# How an antibody Fv reads a charged helical face on a thiamine-binding protein

## The starting design and how it sits

The target is a thiamine-binding protein from Lolliginicoccus; the chain used here may be one domain of it.

Target sequence: MLIAFSVAPSGGAPDDSMSDAVAAAVKVVRESGLPSRTDAMFTTIEGEWDECMAVVKQACDAVGEFGPRVSLVLKADIRPGHHGEIEGKVARVEARLEQR

The binder is an antibody Fv, a heavy-chain and a light-chain variable domain.

Starting design: VH: EVQLQESGPSLVKPSQTLSLTCSVTGDSVTSGLWSWIRKFPGNKLEYMGYIFDNGSTDYHPSLKSRISITRDTSKNQYYLQLNSVTTEDTATYYCASSGLRVWGAGTTVTVSS VL: DIVLTQSPATLSVTPGDSVSLSCRASQSVRDLLHWYQQKSHESPRLLIKYASIRASGIPSRFSGSGSGTDFTLSINSVETEDFGMYFCQQSKSDPYTFGGGTKLEIK

Predicted complex (target, then binder):
């Protein structure tokens, strides 16, 4: 499955606390070993349900050390038996653009 | 799929520098987190440190003054350098991928005169 | 440093027995506690991540539980291939640390 999520501390944290919280969440994702991609708004991970949800939980816990509240937005694309979807989706779009 | 292999000397003299290489296949050293772990005689494991995908490092505090973890992205390798070794650095050294999911075979290094 | 204390140091069992291995942390690691198996002449193998999530390819007879400071690895109906060393490891605080291990051996 693919999960795209965004996690941030809530409650008016300073900008440098926000950057530290985001860095802590990114470290959690990288340590997981799941295929991942981070852009300006979201982190996307790929894996089985339990391992993806464990990573999301750990990211929320890490961000929670920077403030009293944590805001999570999450979207899941649940496709049993599919793999390599992070890289495959990008590669398919780029190939179509090159064949114009 | 992901495979790691340590290489380097099996014998190092006290006060010298221990240098090890981890060769990675099936994944890129620019993605994730890449670790060094050692196992002492007596089955004690020590997490020595890691290099992160952005090139930043974190080290065990007892090793911080003499350890360096670096990488060469063109060779898809990362390295351990441990300066000023003593007999207490005698161990089996492992490299490992993110989350310690895949370990190398290990290389035994003896520090002896 | 967070100290992980594993008990018992050695556990002697007959194949088919069910066993539990303990790991206790000197302070809370939340659920950032992982379990590894190491057989003779082999590298460590990840069994359980985040206290309770089986790693890919790990048989369902292995399970993990606990959070905070008290963690358990359970093996339901031990098989002959399960004998070896078991280590817990925390990734909550730097430096990451390992427990001293439990040896699972045939009775």
């Amino acid at each position: 499955m693919l999960i795209a999520f965004s996690v941030a501390p809530s409650g008016g944290a300073p900008d440098d606390s926000m950057s530290d919280a985001v860095a802590a969440a990114v470290k959690v994702v990288r340590e997981s070993g799941l295929p991942s991609r981070t852009d300006a708004m979201f982190t996307t991970i790929e894996g089985e349900w339990d391992e993806c949800m464990a990573v999301v939980k750990q990211a929320c816990d890490a961000v929670g050390e920077f403030g009293p509240r944590v805001s999570l937005v999450l979207k899941a694309d649940i496709r049993p038996g599919h793999h390599g979807e992070i890289e495959g989706k990008v590669a398919r779009v780029e190939a179509r653009l090159e064949q114009r | 799929e992901v495979q790691l292999q340590e290489s380097g000397p099996s014998l190092v003299k006290p006060s010298q520098t221990l240098s090890l290489t981890c060769s990675v296949t099936g994944d890129s050293v620019t993605s994730g987190l890449w670790s060094w772990i050692r196992k002492f005689p007596g089955n004690k494991l020590e997490y020595m440190g890691y290099i992160f995908d952005n090139g930043s490092t974190d080290y065990h505090p007892s090793l911080k003054s003499r350890i360096s973890i670096t990488r060469d992205t063109s060779k898809n390798q990362y390295y351990l350098q441990l300066n000023s070794v003593t007999t207490e650095d005698t161990a089996t050294y492992y490299c490992a991928s993110s989350g310690l999911r895949v370990w190398g075979a290990g290389t035994t290094v003896t520090v002896s005169s | 440093d967070i100290v992980l204390t594993q008990s018992p140091a050695t556990l002697s069992v007959t194949p088919g027995d069910s066993v539990s291995l303990s790991c206790r942390a000197s302070q809370s690691v939340r659920d950032l506690l992982h379990w590894y198996q190491q057989k003779s002449h082999e590298s460590p193998r990840l069994l359980i991540k985040y206290a309770s999530i089986r790693a890919s390819g790990i048989p369902s007879r292995f399970s993990g539980s606990g959070s905070g400071t008290d963690f358990t690895l359970s093996i339901n109906s031990v098989e002959t291939e399960d004998f070896g060393m078991y280590f817990c490891q925390q990734s909550k605080s730097d430096p990451y640390t390992f427990g001293g291990g439990t040896k699972l051996e045939i009775k």

Numbering runs sequentially along each chain as shown, so it differs from the usual antibody schemes. Both the structures and the binding outcomes described here are computed, not measured.

The design sits across two target helices and the loop after the first. This surface is crowded with charge: K27, R30 and E31 on one helix, and D50, E51, K57, D61 and E65 on the other. The heavy chain covers the first helix. Its Y50 hydrogen-bonds to the target's K27, F52 and D53 meet R30, and the CDR-H3 loop runs along R30, E31 and G33. The light chain spans both helices, with R30 and K92 near the target's acids, D94 paired with K27, and Y50 resting on A54 and Q58. This design is the first reference.

## Heavy-chain Y50 and light-chain CDR-L2

The first mutant carries one change, heavy-chain Y50F, in CDR-H2. The tyrosine hydrogen-bonds to the target's K27. The change is predicted to be harmful, and the reference stays. The model gives no dependable placement for F50, so its contacts can't be read. Phenylalanine has no hydroxyl, and losing that polar partner for K27 is a likely reason.

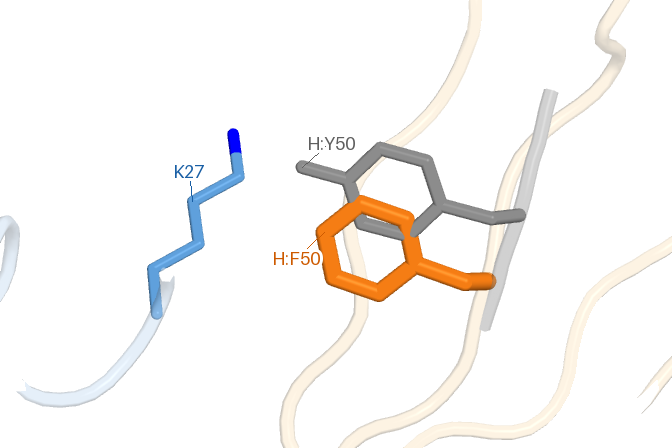
Heavy-chain Y50F beside the target's K27, with the old side chain in gray, the new one in orange and the target residue in blue. Dashes in these pictures mark polar contacts in a single prediction; only those that persist from model to model count as bonds in the text.

The next change is light-chain I53L, in CDR-L2, where the isoleucine lies against the target's D50 and E51. This mutant is predicted to strengthen binding and becomes the reference. L53 touches the same two residues, while heavy-chain R101 loses a hydrogen bond to the backbone of the target's G33. The listed contacts therefore don't explain the gain; a slightly better fit of the leucine is possible.

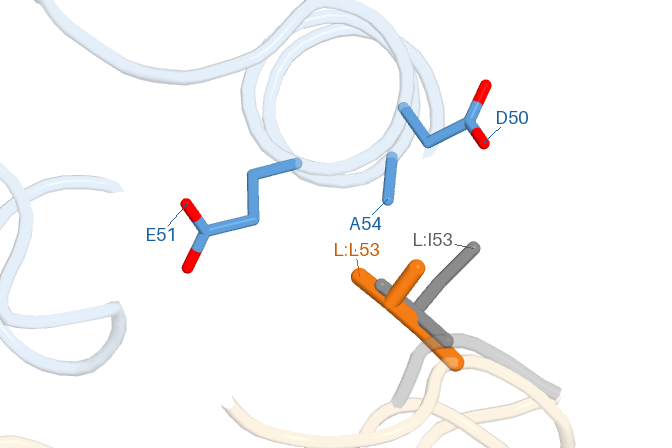
Light-chain I53L over the target's D50, E51 and A54.

## CDR-H3 and the charged light-chain CDR-L1

Three changes come together: heavy-chain S98N, light-chain R30N and light-chain D31E. S98 hydrogen-bonds to the backbone of the target's R30. Light-chain R30 lies against D61 and forms a salt bridge with E65, while D31 pairs with K57 but sits close to the like-charged D61.

Together they are predicted to be harmless, with no real change in binding, and the reference is kept. N98 rests on the target's R30, N30 has no lasting contact, and E31 only grazes K57 and Q58. Light-chain K92 also loses its salt bridge to E65. New contacts from heavy-chain L33 to the target's K27, and from light-chain K49 and Y50 to E31 and S32, may offset these losses.

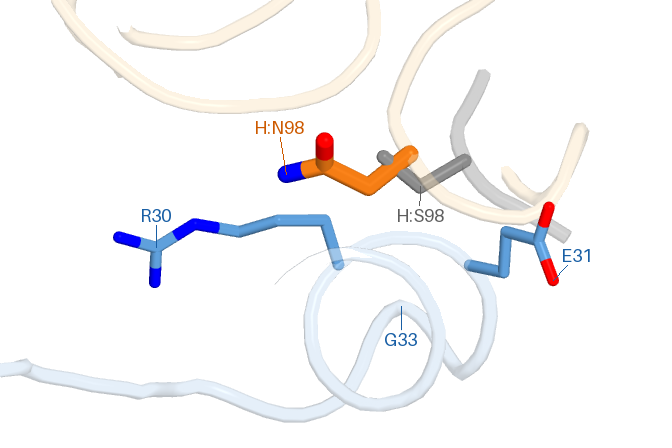
Heavy-chain S98N near the target's R30, E31 and G33.

## The tyrosines and CDR-H3 at the centre

The next mutant combines heavy-chain Y50W, light-chain Y50R and light-chain Y96L. Heavy-chain Y50 and light-chain Y96 both hydrogen-bond to the target's K27, and Y96 also lies against E31. Light-chain Y50 covers A54, V55 and Q58. The set is expected to hurt binding badly, so the reference stands. No reliable placement emerges for any of the three new residues. Two tyrosine hydroxyls near K27 are gone, which may contribute, but the changes can't be separated.

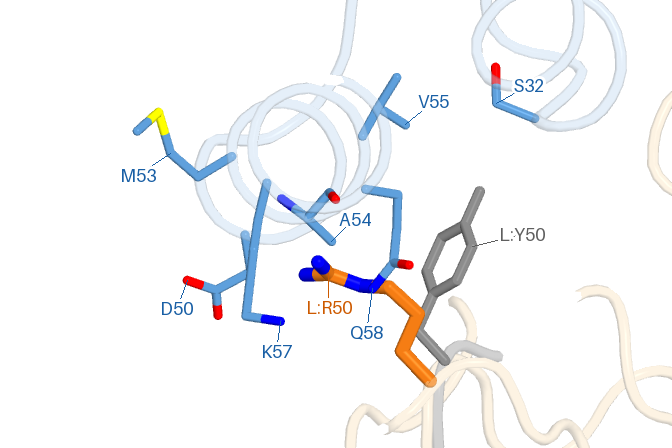
Light-chain Y50R, laid onto the earlier design's pose, near the target's S32, D50, M53, A54, V55, K57 and Q58.

Heavy-chain Y50F returns, now with heavy-chain G99H and light-chain D94E. G99 makes a backbone-to-backbone hydrogen bond with the target's E31, and D94 forms a salt bridge with K27. This mutant is predicted to weaken binding greatly, and the reference is unchanged. Again the new residues can't be placed with confidence. Y50F alone is already predicted to be harmful; the added bulk at 99 may deepen the loss, though D94E is not ruled out.

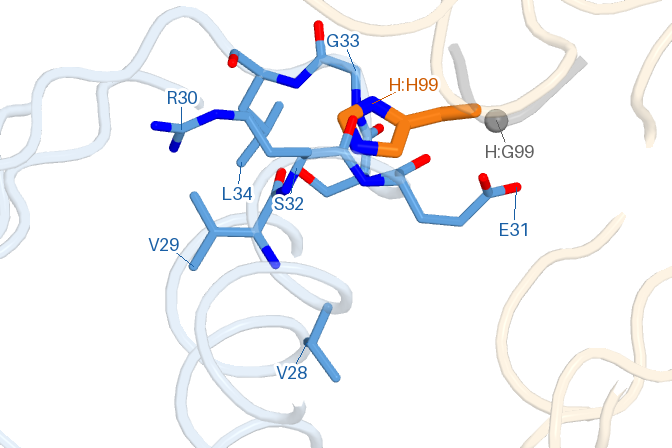
Heavy-chain G99H, laid onto the earlier design's pose, near the target's V28, V29, R30, E31, S32, G33 and L34.

Heavy-chain R101G, light-chain L53Y and light-chain K92R follow. R101 hydrogen-bonds to the backbone of the target's S32, rests on G33 and forms a salt bridge with E51. L53 lies against D50 and E51, and K92 pairs with E65. The combination is predicted to be harmful and is not carried forward. G101 makes no lasting contact and Y53 keeps only D50, whereas R92 preserves the salt bridge to E65. Weaker contact with E51 is a plausible cause, shared between the first two changes.

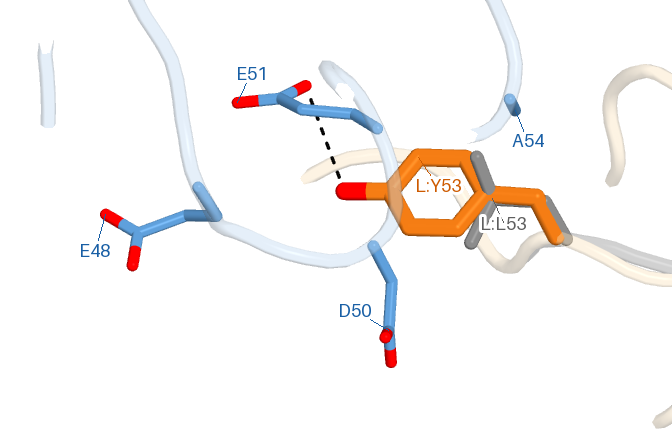
Light-chain L53Y near the target's E48, D50, E51 and A54.

Another triple mutant has heavy-chain G99R, light-chain R30Y and light-chain Y96R. It alters the backbone pairing with the target's E31, the light-chain arginine's contacts with D61 and E65, and the tyrosine's contacts with K27 and E31. Binding is expected to suffer severely, and the reference remains. The modelled binder now sits differently: R99 hydrogen-bonds to the backbone of the target's G64, Y30 rests on P14, D16 and S17, and R96 forms a salt bridge with E65. Moving positive charge from light-chain position 30 to 96 may favor this other seating, but no single change can be blamed.

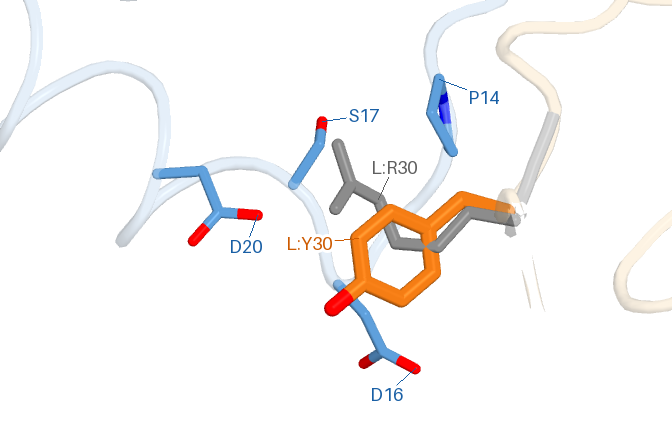
Light-chain R30Y near the target's P14, D16, S17 and D20, with the old binder laid onto the new pose.

Heavy-chain D58Q, S98I and G99Y are tried together. D58, in CDR-H2, has no lasting target contact; S98 hydrogen-bonds to the backbone of the target's R30, and G99 pairs with E31 through its backbone. This mutant is predicted to be strongly harmful, leaving the reference in place. None of the new side chains has a trustworthy position. Two larger residues side by side in CDR-H3 could crowd the target, though the contacts can't confirm it.

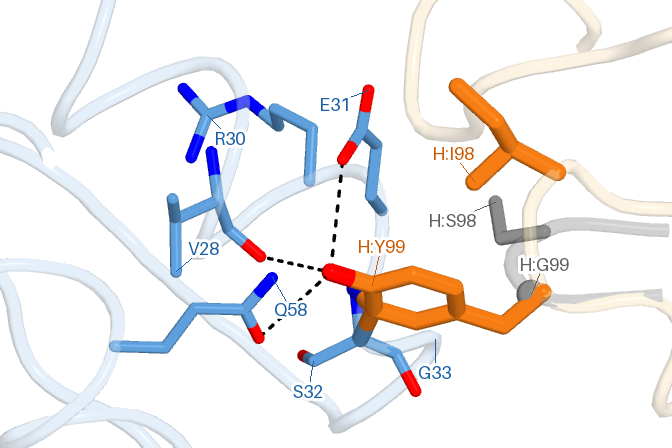
Heavy-chain S98I and G99Y near the target's V28, R30, E31, S32, G33 and Q58.

Next come heavy-chain D58R, heavy-chain G99N and light-chain Y50M. D58 is still free of the target, G99 holds its backbone bond to E31, and light-chain Y50 covers A54, V55 and Q58. The mutant is predicted to weaken binding by a large margin; the reference holds. Its new contacts can't be read either. Added size at 99 and the loss of an aromatic ring at light-chain 50 are both possible reasons.

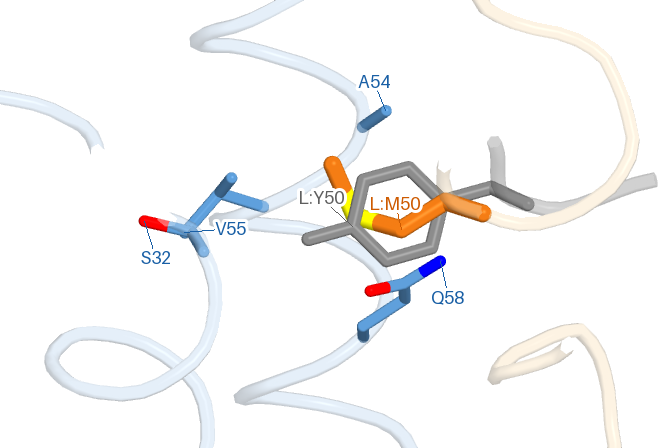
Light-chain Y50M near the target's S32, A54, V55 and Q58.

## CDR-H2, CDR-H1 and the light-chain edge

Heavy-chain F52L stands alone. The phenylalanine rests on the target's R30. The change is predicted to be harmless, neither helping nor hurting noticeably, and the reference is retained. L52 makes only slight contact with R30, so that aromatic contact probably contributes little.

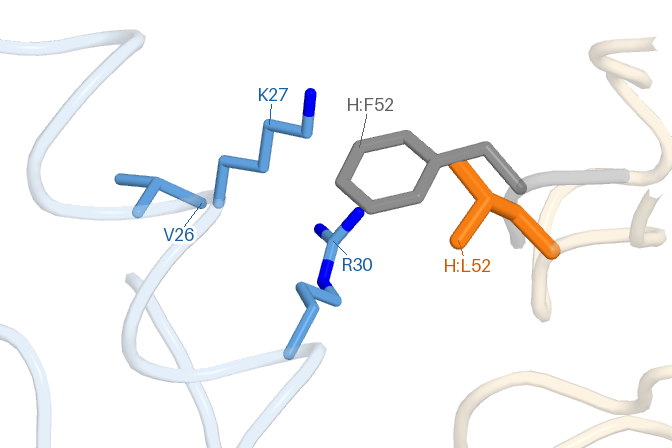
Heavy-chain F52L near the target's V26, K27 and R30.

Heavy-chain D53W and R101K join light-chain L32D. D53 forms a salt bridge with the target's R30, R101 reaches S32, G33 and E51, and L32 lies against Q58. Together they are expected to hurt binding greatly, and the reference stays. The model finds no firm arrangement for the new side chains. Tryptophan removes the negative charge facing R30, a likely part of the loss, but the three effects are not isolated.

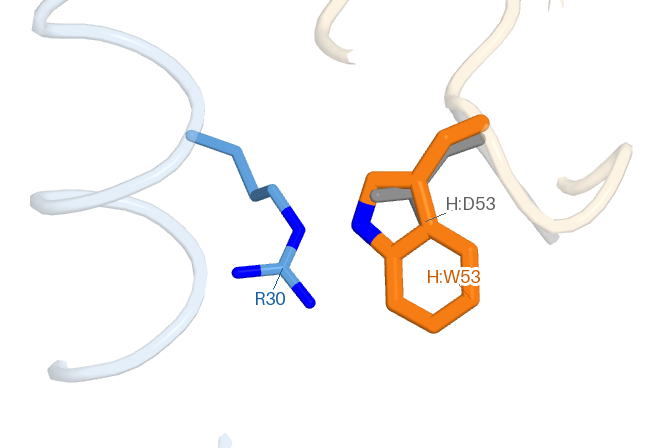
Heavy-chain D53W, laid onto the earlier design's pose, near the target's R30.

Light-chain Y96W is a single change in CDR-L3. Y96 hydrogen-bonds to the target's K27 and rests on both K27 and E31. The mutant is predicted to be strongly harmful and is set aside. W96 has no dependable placement. Tryptophan is aromatic too, so the ring alone seems insufficient; its greater size and missing hydroxyl are likely reasons.

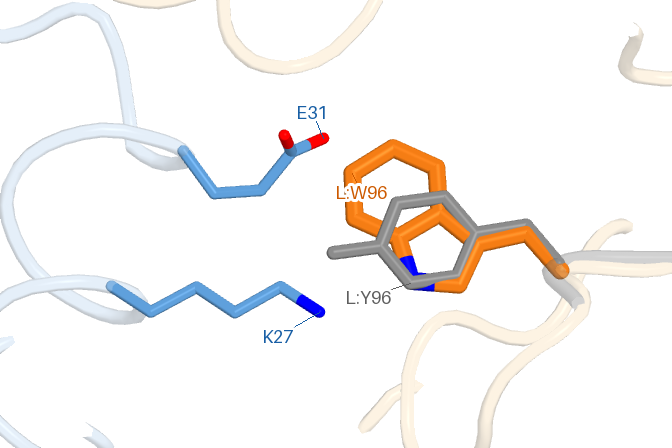
Light-chain Y96W, laid onto the earlier design's pose, near the target's K27 and E31.

Heavy-chain L33T, in CDR-H1, is also tested alone. L33 makes only light contact with the target's R30 and E31. Even so, the change is predicted to weaken binding severely, and the reference is kept. T33 can't be placed reliably. Threonine is smaller and more polar, but such slight contacts don't explain so large a loss.

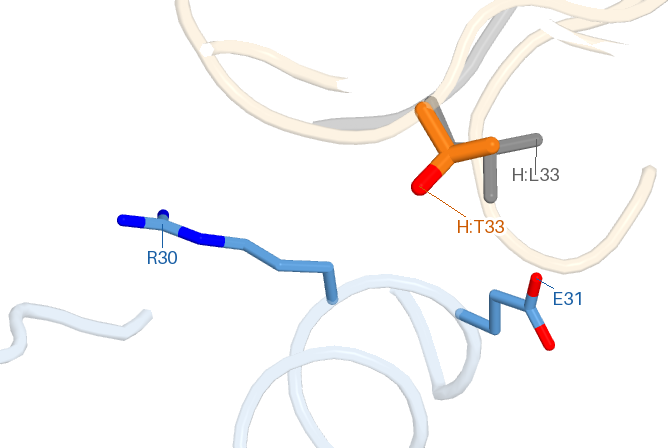
Heavy-chain L33T near the target's R30 and E31.

Light-chain D31Q returns to CDR-L1, where D31 pairs with the target's K57 but lies near the like-charged D61. This mutant is predicted to be helpful and becomes the new reference. Q31 hydrogen-bonds to K57 and Q58. A neutral side chain that still offers polar contacts probably relieves the repulsion from D61, something the earlier D31E could not do.

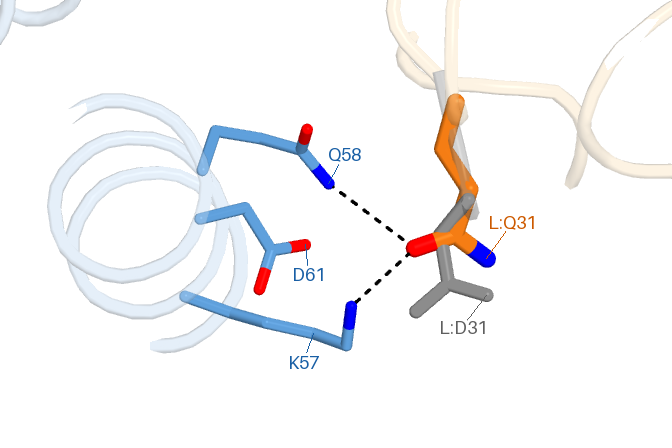
Light-chain D31Q near the target's K57, Q58 and D61.

On this reference, heavy-chain S31F, D53E and D58V are made together. S31 and D58 have no lasting target contact, and D53 now only brushes the target's R30. The set is expected to help binding, and all three changes are carried forward. F31 rests on R30 and S36, E53 forms a salt bridge with R30, and L33 gains contact with R30. V58 still touches nothing. Glutamate's longer acidic side chain may reach R30 better, but the gain belongs to the set.

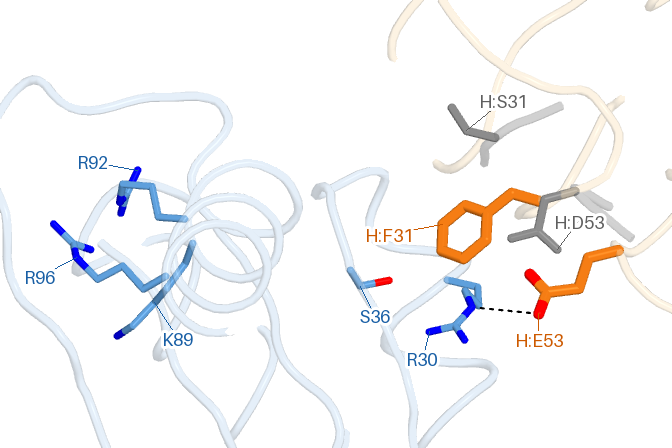
Heavy-chain S31F and D53E near the target's R30, S36, K89, R92 and R96.

## The CDR-H3 tip and its light-chain neighbours

Heavy-chain S98H changes a serine that, in this reference, lightly touches the target's R30, E31 and G33. It is predicted to be harmful, so the serine stays. H98 rests on G33. The larger ring may fit less well in this close space.

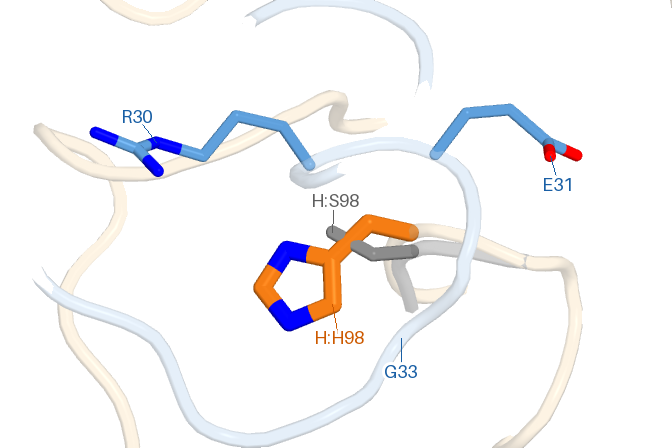
Heavy-chain S98H near the target's R30, E31 and G33.

Heavy-chain R101F replaces the arginine that bonds to the backbone of the target's S32, rests on G33 and pairs with E51. The mutant is predicted to weaken binding, and the reference stands. F101 lies against S32. Light-chain K49 gains a salt bridge with E51 and Y96 gains hydrogen bonds to K27 and E31, but heavy-chain F31, L33 and G99 lose contacts with S36, R30 and E31. Losing the arginine's charge opposite E51 is a likely reason.

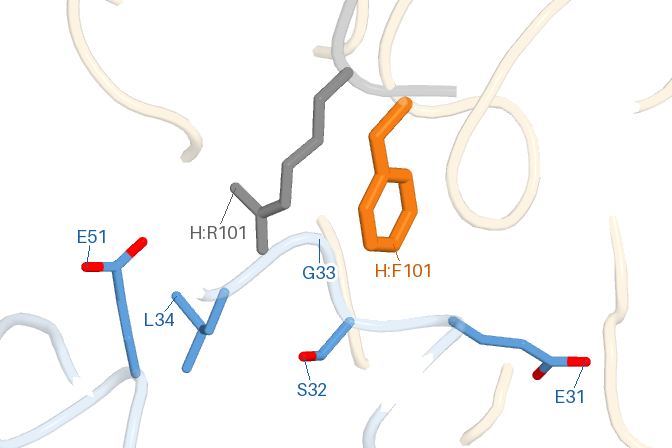
Heavy-chain R101F near the target's E31, S32, G33, L34 and E51.

Heavy-chain R101A is then combined with light-chain Y50D and S91T. Besides the arginine's contacts, this alters Y50's cover over the target's A54, V55 and Q58, and S91's contact with E31. The mutant is predicted to be strongly harmful and is not adopted. None of the three new residues keeps a lasting contact. Heavy-chain F52 shifts from R30 to V26, while F31 and L33 lose S36 and R30. New light-chain contacts from R30 to D61 and from K49 to E31 don't appear to compensate. Two large side chains are cut short at once, a probable but shared cause.

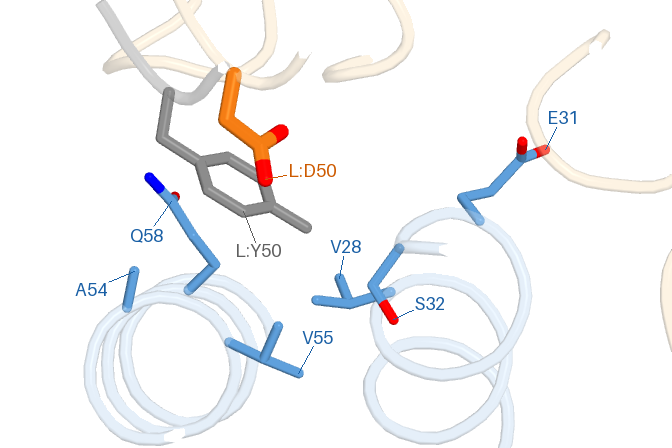
Light-chain Y50D near the target's V28, E31, S32, A54, V55 and Q58.

## The finished interface

The overall best is the reference carrying light-chain I53L and D31Q with heavy-chain S31F, D53E and D58V. It is predicted to bind far better than the starting design, with moderate confidence in the modelled interface.

Final design: VH: EVQLQESGPSLVKPSQTLSLTCSVTGDSVTFGLWSWIRKFPGNKLEYMGYIFENGSTVYHPSLKSRISITRDTSKNQYYLQLNSVTTEDTATYYCASSGLRVWGAGTTVTVSS VL: DIVLTQSPATLSVTPGDSVSLSCRASQSVRQLLHWYQQKSHESPRLLIKYASLRASGIPSRFSGSGSGTDFTLSINSVETEDFGMYFCQQSKSDPYTFGGGTKLEIK

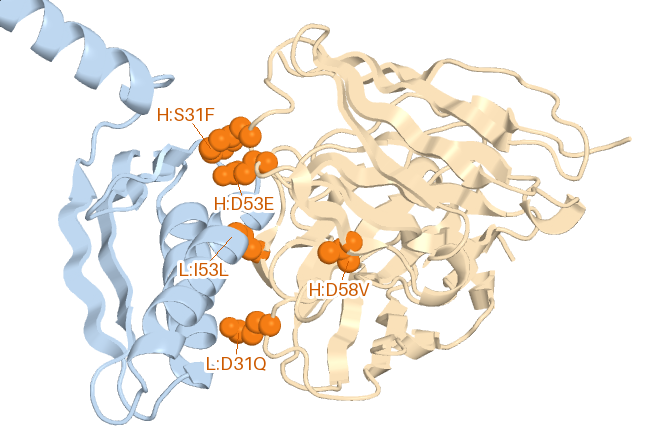
The whole final complex, with the target in pale blue, the binder in pale orange and the side chains that differ from the start as orange spheres.

## What this target wants from a binder

The predictions favor tyrosine at heavy-chain 50 and light-chain 96, close to the target's K27. Y50F and Y96W are each harmful alone, so an aromatic ring by itself is not enough. Heavy-chain L33 also looks essential, at least against threonine, though its contacts don't show why.

Charge should be matched locally. Heavy-chain position 53 favors an acid facing R30, and position 101 favors arginine near E51; R101F is harmful alone, while glycine, lysine and alanine appear only in harmful combinations. Light-chain R30 and K92 suit the acids D61 and E65, though losing R30 was tolerated in one combination. At light-chain 31, near both K57 and D61, neutral glutamine is preferred to aspartate.

Light-chain 53 favors leucine over isoleucine, and light-chain Y50 is best kept over A54, V55 and Q58, although its replacements were never tested alone. Heavy-chain F31 adds contact with R30 and S36, but its own share of the gain is unknown. Heavy-chain 52 accepts phenylalanine or leucine.

In CDR-H3, the safer choice is serine at 98 and glycine at 99. Histidine at 98 is harmful alone, while asparagine was tolerated in company. Every replacement of G99 sat in a strongly harmful combination, which is a warning rather than proof.